# Point mutations in a minibinder against ElaA

The target is protein ElaA from Alteromonadales.

Target sequence: MEMQWSELAFNALSVDELYELLKLRVDIFVVEQNCPYPELDEKDRHSETRHLLGRNPLGDIVAYARVLAPGVSYPEVSIGRVAVAEQARGVGVAHQLMQESIKLAKQYWPNENIQLGGQEYLQSFYQKLGFEPVSEVYLEDGIPHLDMLYKTGK

Starting binder sequence: QRVLTPEEEAERERLKSKARNIEDSMRDLRQRRDRGRGYESPAKLRRIERKIERLQARYDEIMRKLQ

Backbone model:
């Protein structure tokens, strides 16, 4: 699917963009995954946080990731809240989203590694992107996860 | 190392920013740990402790570079 990618600090998001990206996150992480926990956290408003938006050809936000500065979550740069709308799945959007997230992380923090906590069943997907597991499998809200690390070329 | 070029000054500011982020993250994790006692699983609390330990180790390394 042809996508338009943009990245924004919290203060640069329009009200409509903020609403759309939060709705996407809530629809996936709370409703679809049936995990009723506080989805909004203060990391969204951290001055260094980058909100990565993916728009389809109609201009709808159908993909999102949050890139956090070193130390905000992990000591490394971290990618999280990786979300693709149901109607945009199965057409390469998740792969593009991760490629854009890695590119964005390298743009802002070129000398930092990149960390994520991903669901175990997606391990192969992240490995094809250059991530390697660095933890044992653990349960997060009953779902198997593991920590994965991308080394940024040093 | 005592002579600070503009590039060295920028690196020190990046390290200070990273250290501040780590301090804030550890404070948040310690609060979650303390709130979670009594109803979070021992495994979850251990993971939180390990995250704090990793962050503390990186903080100490940064502070040593800044001394």
């Amino acid at each position: 699917m042809e996508m338009q990618w943009s990245e924004l600090a919290f203060n640069a998001l329009s009200v409509d963009e903020l609403y759309e990206l939060l709705k996407l996150r809530v629809d996936i992480f709370v409703v679809e995954q049936n995990c009723p926990y506080p989805e909004l956290d203060e990391k969204d408003r951290h001055s260094e946080t980058r909100h990565l938006l993916g728009r389809n050809p109609l201009g709808d936000i159908v993909a999102y990731a949050r890139v956090l500065a070193p130390g905000v979550s992990y000591p490394e740069v971290s990618i999280g809240r990786v979300a693709v709308a149901e109607q945009a799945r199965g057409v390469g959007v998740a792969h593009q989203l991760m490629q854009e997230s890695i590119k964005l992380a390298k743009q802002y923090w070129p000398n930092e590694n990149i960390q994520l906590g991903g669901q175990e069943y997606l391990q192969s997907f992240y490995q094809k992107l250059g991530f390697e597991p660095v933890s044992e499998v653990y349960l997060e809200d009953g779902i198997p996860h593991l920590d994965m690390l991308y080394k940024t070329g040093k | 190392q005592r002579v600070l070029t503009p590039e060295e000054e920028a690196e020190r500011e990046r390290l200070k920013s990273k250290a501040r982020n780590i301090e804030d993250s550890m404070r948040d994790l310690r609060q979650r740990r303390d709130r979670g006692r009594g109803y979070e699983s021992p495994a979850k609390l251990r993971r939180i402790e390990r995250k704090i330990e990793r962050l503390q180790a990186r903080y100490d390394e940064i502070m040593r570079k800044l001394q």

All structures and binding effects described here are computational predictions, not measurements.

## 1. N21L

Asn21, in binder helix 1, hydrogen-bonds to the target's His46, Glu48 and Pro70 backbone and rests against Gly71 and Val72. The N21L variant is predicted to bind more weakly than its parent, the best design so far, which here is the starting sequence. The variant cannot be placed on the target with confidence, but a leucine side chain could make none of those hydrogen bonds. The parent is retained.

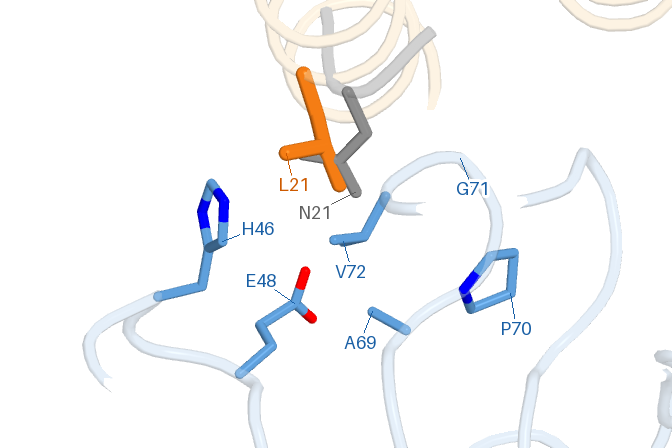
N21L, with the old side chain in gray, the new one in orange, and target residues including His46, Glu48 and Pro70 in blue. Here and below, any dashes link polar atoms that lie close in one sampled model; the text counts only contacts that most of the models share.

## 2. L55F

Leu55, in binder helix 2, contacts only Pro75 of the target. Predicted affinity following L55F turns out higher, and the variant becomes the parent. Phe55 lies against Gly71, Ser73, Tyr74 and Pro75 in a target loop, and binder Arg54 also gains contact with Pro75. The broad ring probably helps by covering loop surface that leucine leaves exposed.

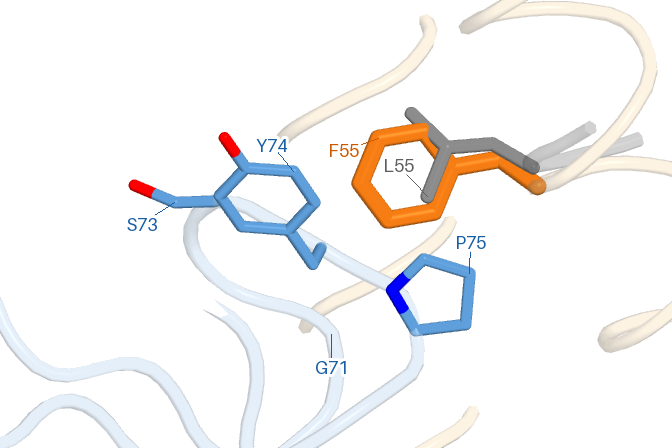
L55F with target Gly71, Ser73, Tyr74 and Pro75.

## 3. R50K

Arg50, in binder helix 2, forms a salt bridge with target Glu136. R50K leaves the computed stability of the complex about the same and is not carried forward. Lysine keeps the positive charge but finds no lasting partner on the target, which suggests that this salt bridge contributes little.

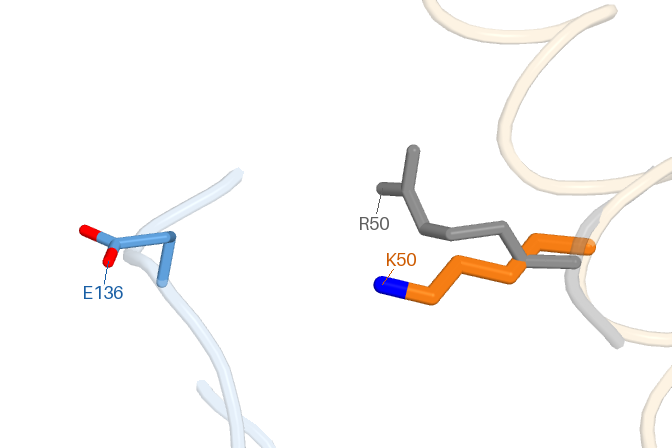
R50K with target Glu136.

## 4. S25A

Ser25, in binder helix 1, hydrogen-bonds to the target backbone at Gly71 and Val72. The S25A variant is predicted to be neither appreciably stronger nor weaker, so the parent stays. Alanine lacks the hydroxyl and only grazes these residues. The serine's bonds may do little more than replace those it would make with water.

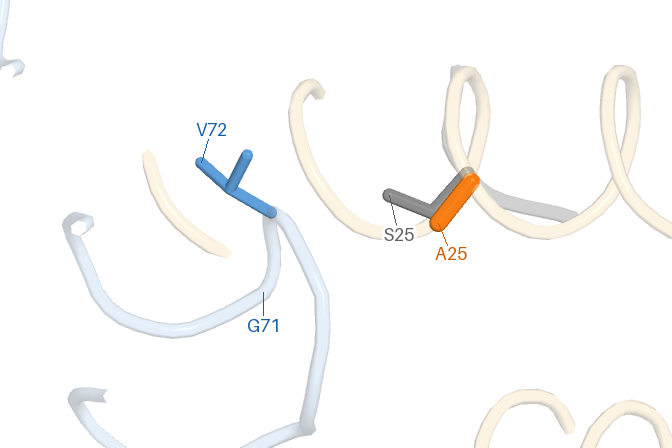
S25A with target Gly71 and Val72.

## 5. N21L

This round applies N21L to the parent carrying Phe55, where Asn21 still bonds to target His46, Glu48 and the Pro70 backbone. Predicted affinity turns out much lower, and the mutation is dropped. Leu21 touches only target Val72. Although close to asparagine in size, it probably leaves the target's polar groups without partners.

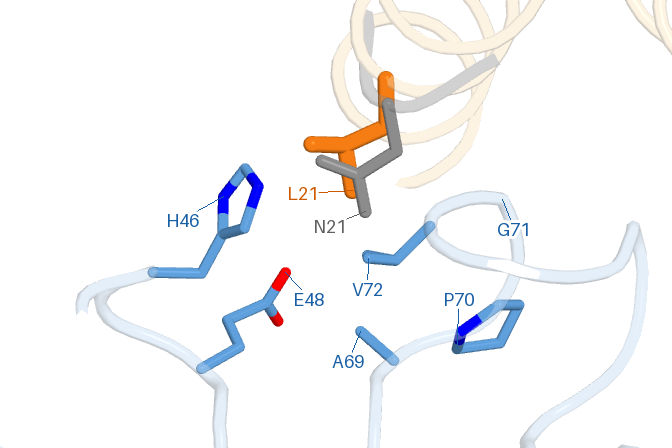
N21L with target His46, Glu48, Pro70 and Val72.

## 6. I22N

Ile22, in binder helix 1, makes only glancing contact with target Gly71. I22N leaves the modelled complex about as stable as before and is not adopted. Asn22 brushes target Gly71 and Pro75. Neither side chain engages the loop closely, which may explain why a polar residue can stand in for a hydrophobic one.

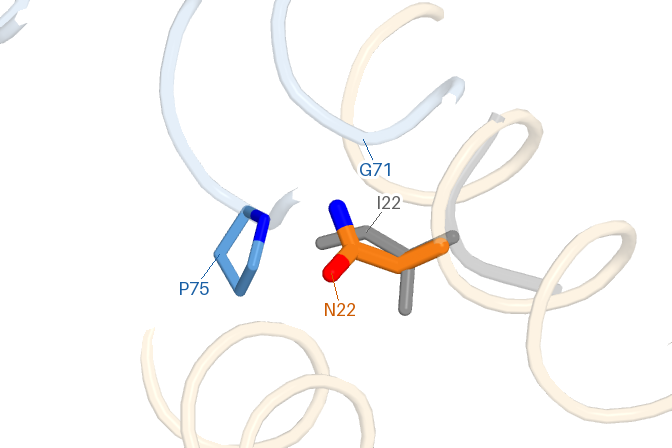
I22N with target Gly71 and Pro75.

## 7. N21T

N21T removes the binder amide that links target His46, Glu48 and the Pro70 backbone. The variant is predicted to be the weaker binder and is set aside. Thr21 still sits against target Gly71 and Val72 but makes none of the hydrogen bonds. Polarity alone appears insufficient, perhaps because the hydroxyl on this short, branched side chain cannot reach the same partners.

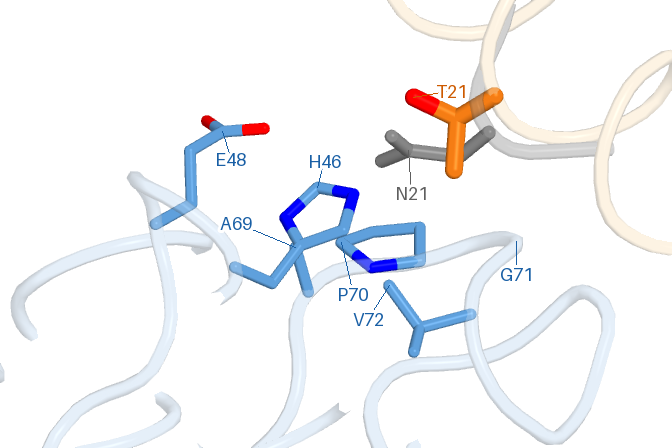
N21T with target His46, Glu48, Gly71 and Val72.

## 8. N21D

N21D keeps the shape of binder Asn21 but replaces its amide, which bonds to target His46, Glu48 and Pro70, with a carboxylate. Computed affinity turns out lower, and the parent stands.

Asp21 touches and hydrogen-bonds to His46, but loses the other bonds and brings a negative charge close to Glu48. Repulsion and the missing hydrogen-bond donor probably outweigh the new contacts that binder Lys51 makes with the target's Ser73 backbone and Tyr74.

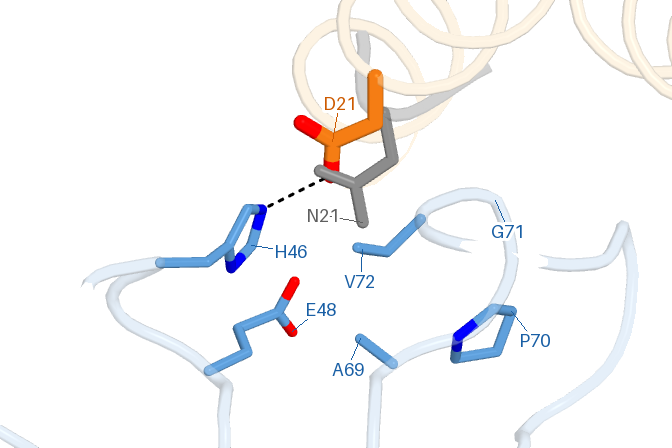
N21D with target His46, Glu48 and Pro70.

## 9. F55Q

Binder Phe55 covers target Gly71, Ser73, Tyr74 and Pro75. F55Q is predicted to destabilize the complex and is not kept. Gln55 hydrogen-bonds to the Gly71 backbone and still meets Tyr74 and Pro75. Binder Ile22 gains contact with Gly71, while binder Ser25 loses its bonds to the loop. A flexible polar side chain seems a poor substitute for the ring's nonpolar surface, even with a new hydrogen bond.

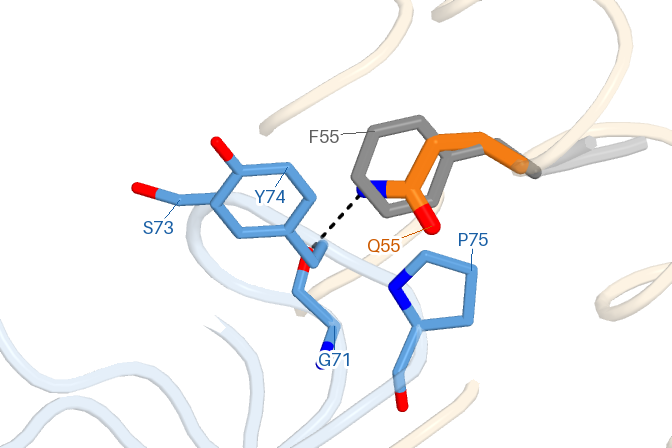
F55Q with target Gly71, Ser73, Tyr74 and Pro75.

## 10. F55V

F55V puts a small, branched side chain in place of the binder ring that spans the target loop from Gly71 to Pro75. The variant is predicted to be a far weaker binder and is discarded.

Val55 reaches only Pro75. Binder Arg54 loses target Pro75 and Glu76, and binder Ser25 loses its bond to Val72, although binder Lys18 picks up contacts with Pro75. Valine is probably too short to cover the loop, so hydrophobic character alone does not suffice.

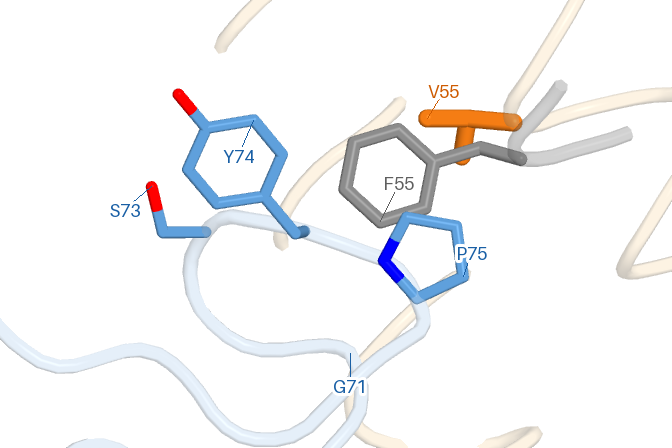
F55V with target Gly71, Ser73, Tyr74 and Pro75.

## 11. N21Q

N21Q adds a methylene to the binder side chain that bonds to target His46, Glu48 and Pro70. Predicted affinity turns out much lower, and Asn21 is retained. Gln21 lies against target Gly71 and Val72 without those bonds, while binder Lys51 gains contacts with target Ser73 and Tyr74. Because the amide is preserved, the likely fault is that the longer chain misplaces it.

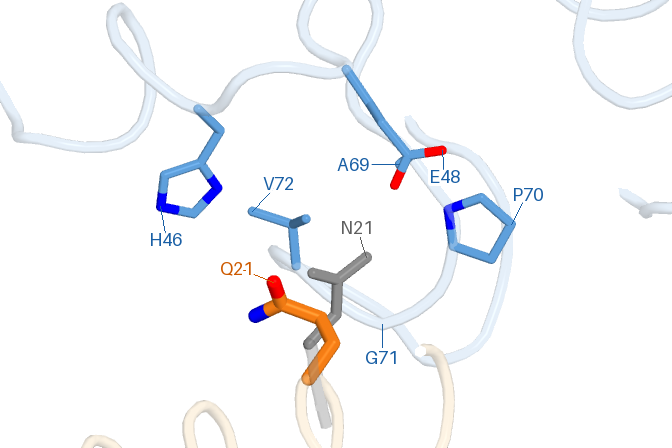
N21Q with target His46, Glu48, Gly71 and Val72.

## 12. N21W

N21W introduces an indole where binder Asn21 meets target His46, Glu48 and the loop from Pro70 to Val72. The mutation greatly destabilizes the modelled complex and is rejected. No reliable bound arrangement emerges, so new contacts cannot be assigned. Tryptophan is plausibly too bulky for the site and cannot reproduce the amide's bonding pattern.

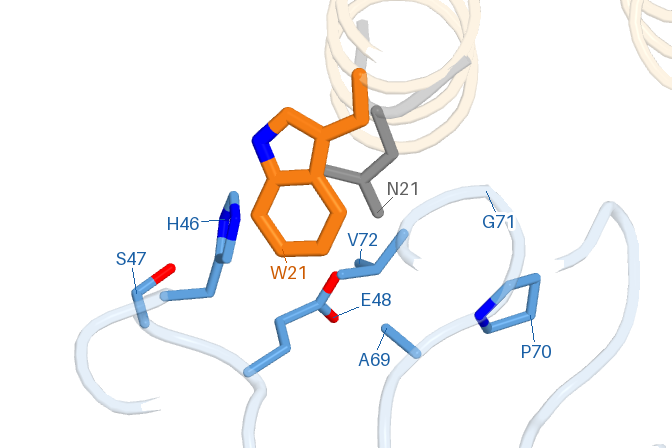
N21W with target His46, Ser47, Glu48 and Ala69 through Val72.

## 13. M63Q

Met63, in binder helix 2, has no persistent contact with the target. The M63Q variant is predicted to be the stronger binder and becomes the parent.

Gln63 does not engage the target either. Elsewhere, binder Glu11 gains a hydrogen bond to target Asn111, and binder Lys18 settles against target Glu112. The binder also loses contacts, from Arg54 to target Pro75 and Glu76 and from Phe55 to target Ser73. These mixed changes do not clearly explain the gain, which may be indirect.

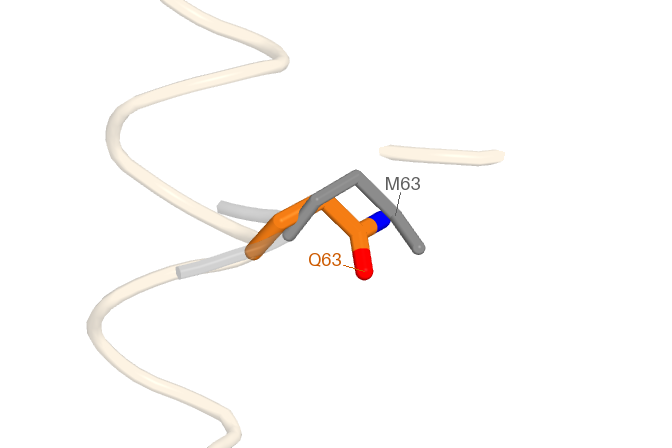
M63Q, with no target residue near enough to be drawn.

## 14. N21Q

This round repeats N21Q in the parent carrying Gln63, where Asn21 bonds to target His46, Glu48 and the Pro70 backbone. Computed affinity again turns out much lower, and the parent is kept.

Gln21 touches target Gly71 and Val72 and bonds to His46, but misses Glu48 and Pro70. The contact changes of round 13 are reversed, and binder Ser17 loses its hydrogen bond to target Glu48. As with aspartate, a bond to His46 alone appears inadequate.

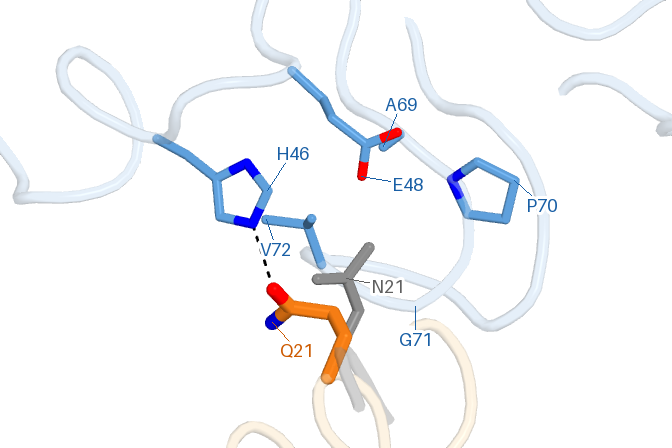
N21Q with target His46, Glu48 and Pro70 through Val72.

## 15. K18T

Lys18, in binder helix 1, lies against target Pro70 and Glu112 and forms a salt bridge with the latter. K18T is predicted to stabilize the complex and is carried forward.

Thr18 keeps only the Pro70 contact. Binder Arg54 regains its salt bridge with target Glu76 as binder Arg58 loses its own, and Phe55 again reaches target Ser73. Binder Glu11 now sits near the like charge of Glu112. A compact residue beside Pro70 may let the helices seat better on the loop, but the contacts leave the cause uncertain.

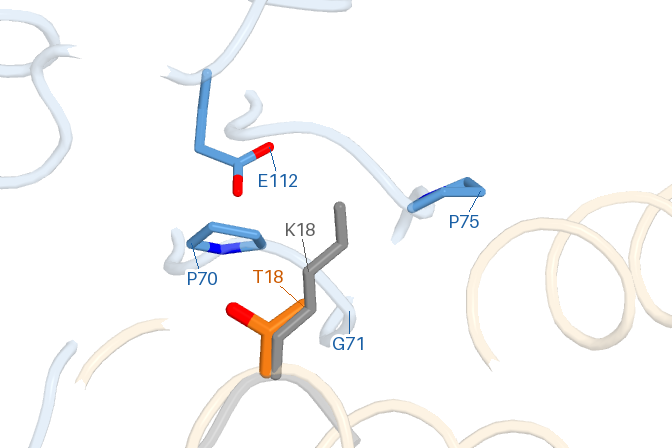
K18T with target Pro70, Gly71, Pro75 and Glu112.

## 16. F55M

In the current parent, Phe55 contacts target Gly71, Ser73, Tyr74 and Pro75. The F55M variant is expected to bind about equally well, and phenylalanine stays. Met55 reaches the same residues, which suggests that the loop needs a nonpolar side chain of sufficient reach and does not require an aromatic one.

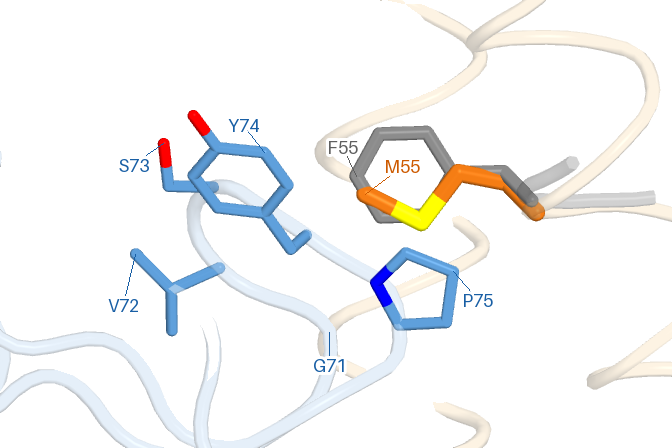
F55M with the target loop from Gly71 to Pro75.

## 17. F55I

F55I substitutes a β-branched side chain for the binder ring lying on target Gly71, Ser73, Tyr74 and Pro75. Predicted affinity turns out lower, and the mutation is dropped. Ile55 keeps Gly71 and Pro75 but misses Ser73 and Tyr74, and binder Ser25 loses its bond to the target's Val72 backbone. Incomplete coverage of the loop is the likely cause, as with leucine and valine.

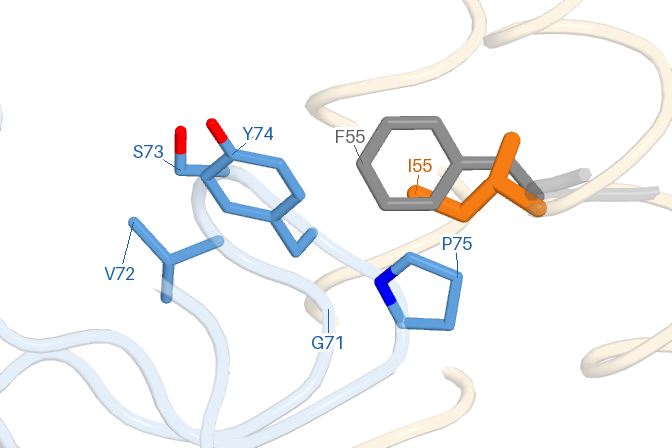
F55I with the target loop from Gly71 to Pro75.

## 18. R54A

Arg54, in binder helix 2, rests on target Pro75 and forms a salt bridge with Glu76. R54A leaves the predicted stability of the complex essentially unchanged, and the parent is retained. Ala54 loses the salt bridge and scarcely reaches Pro75. The arginine's attraction may be offset by the cost of desolvating and ordering a long, charged side chain.

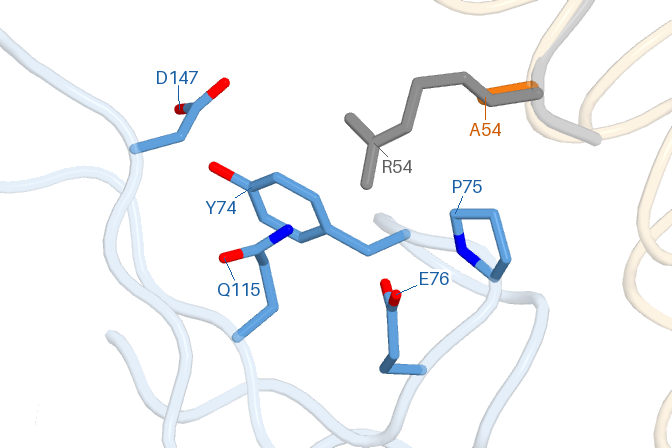
R54A with target Tyr74, Pro75, Glu76, Gln115 and Asp147.

## Final design and target preferences

The best design of the series carries L55F, M63Q and K18T. It is predicted to bind far better than the starting design, and its interface is modelled with confidence.

Final binder sequence: QRVLTPEEEAERERLKSTARNIEDSMRDLRQRRDRGRGYESPAKLRRIERKIERFQARYDEIQRKLQ

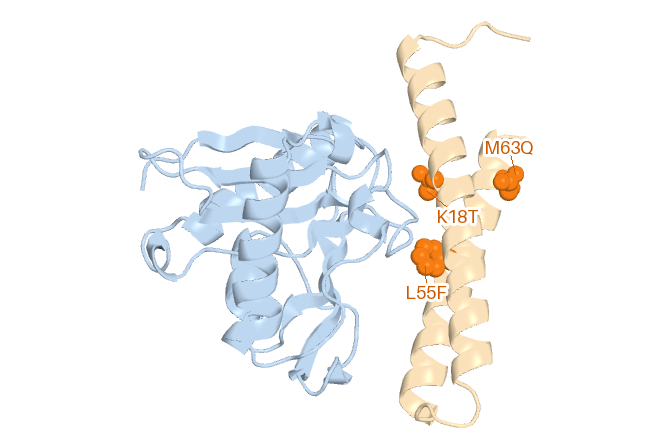
The final complex, with the target in pale blue, the binder in pale orange, and the side chains changed by K18T, L55F and M63Q as orange spheres.

The predictions favor a binder that holds the target loop from Pro70 to Pro75 with both helices, chiefly through binder positions 21 and 55. At position 21 they favor asparagine, whose short amide joins the loop backbone to target His46 and Glu48. Every replacement tried lowers predicted affinity, which argues against a nonpolar or bulky residue, a negative charge, a short hydroxyl side chain or even a longer amide. At position 55 they favor a large nonpolar side chain that spans the loop, either phenylalanine or methionine. The branched aliphatic residues, especially valine, and polar glutamine are best avoided there.

The predictions also prefer threonine to lysine at binder position 18 and glutamine to methionine at position 63, for less evident reasons. Binder positions 22, 25, 50 and 54 each tolerate the one substitution tried. The hydrogen bonds of Ser25 and the salt bridges of Arg50 and Arg54 appear individually dispensable, so the predictions give priority to the polar fit at position 21 and broad nonpolar coverage at position 55.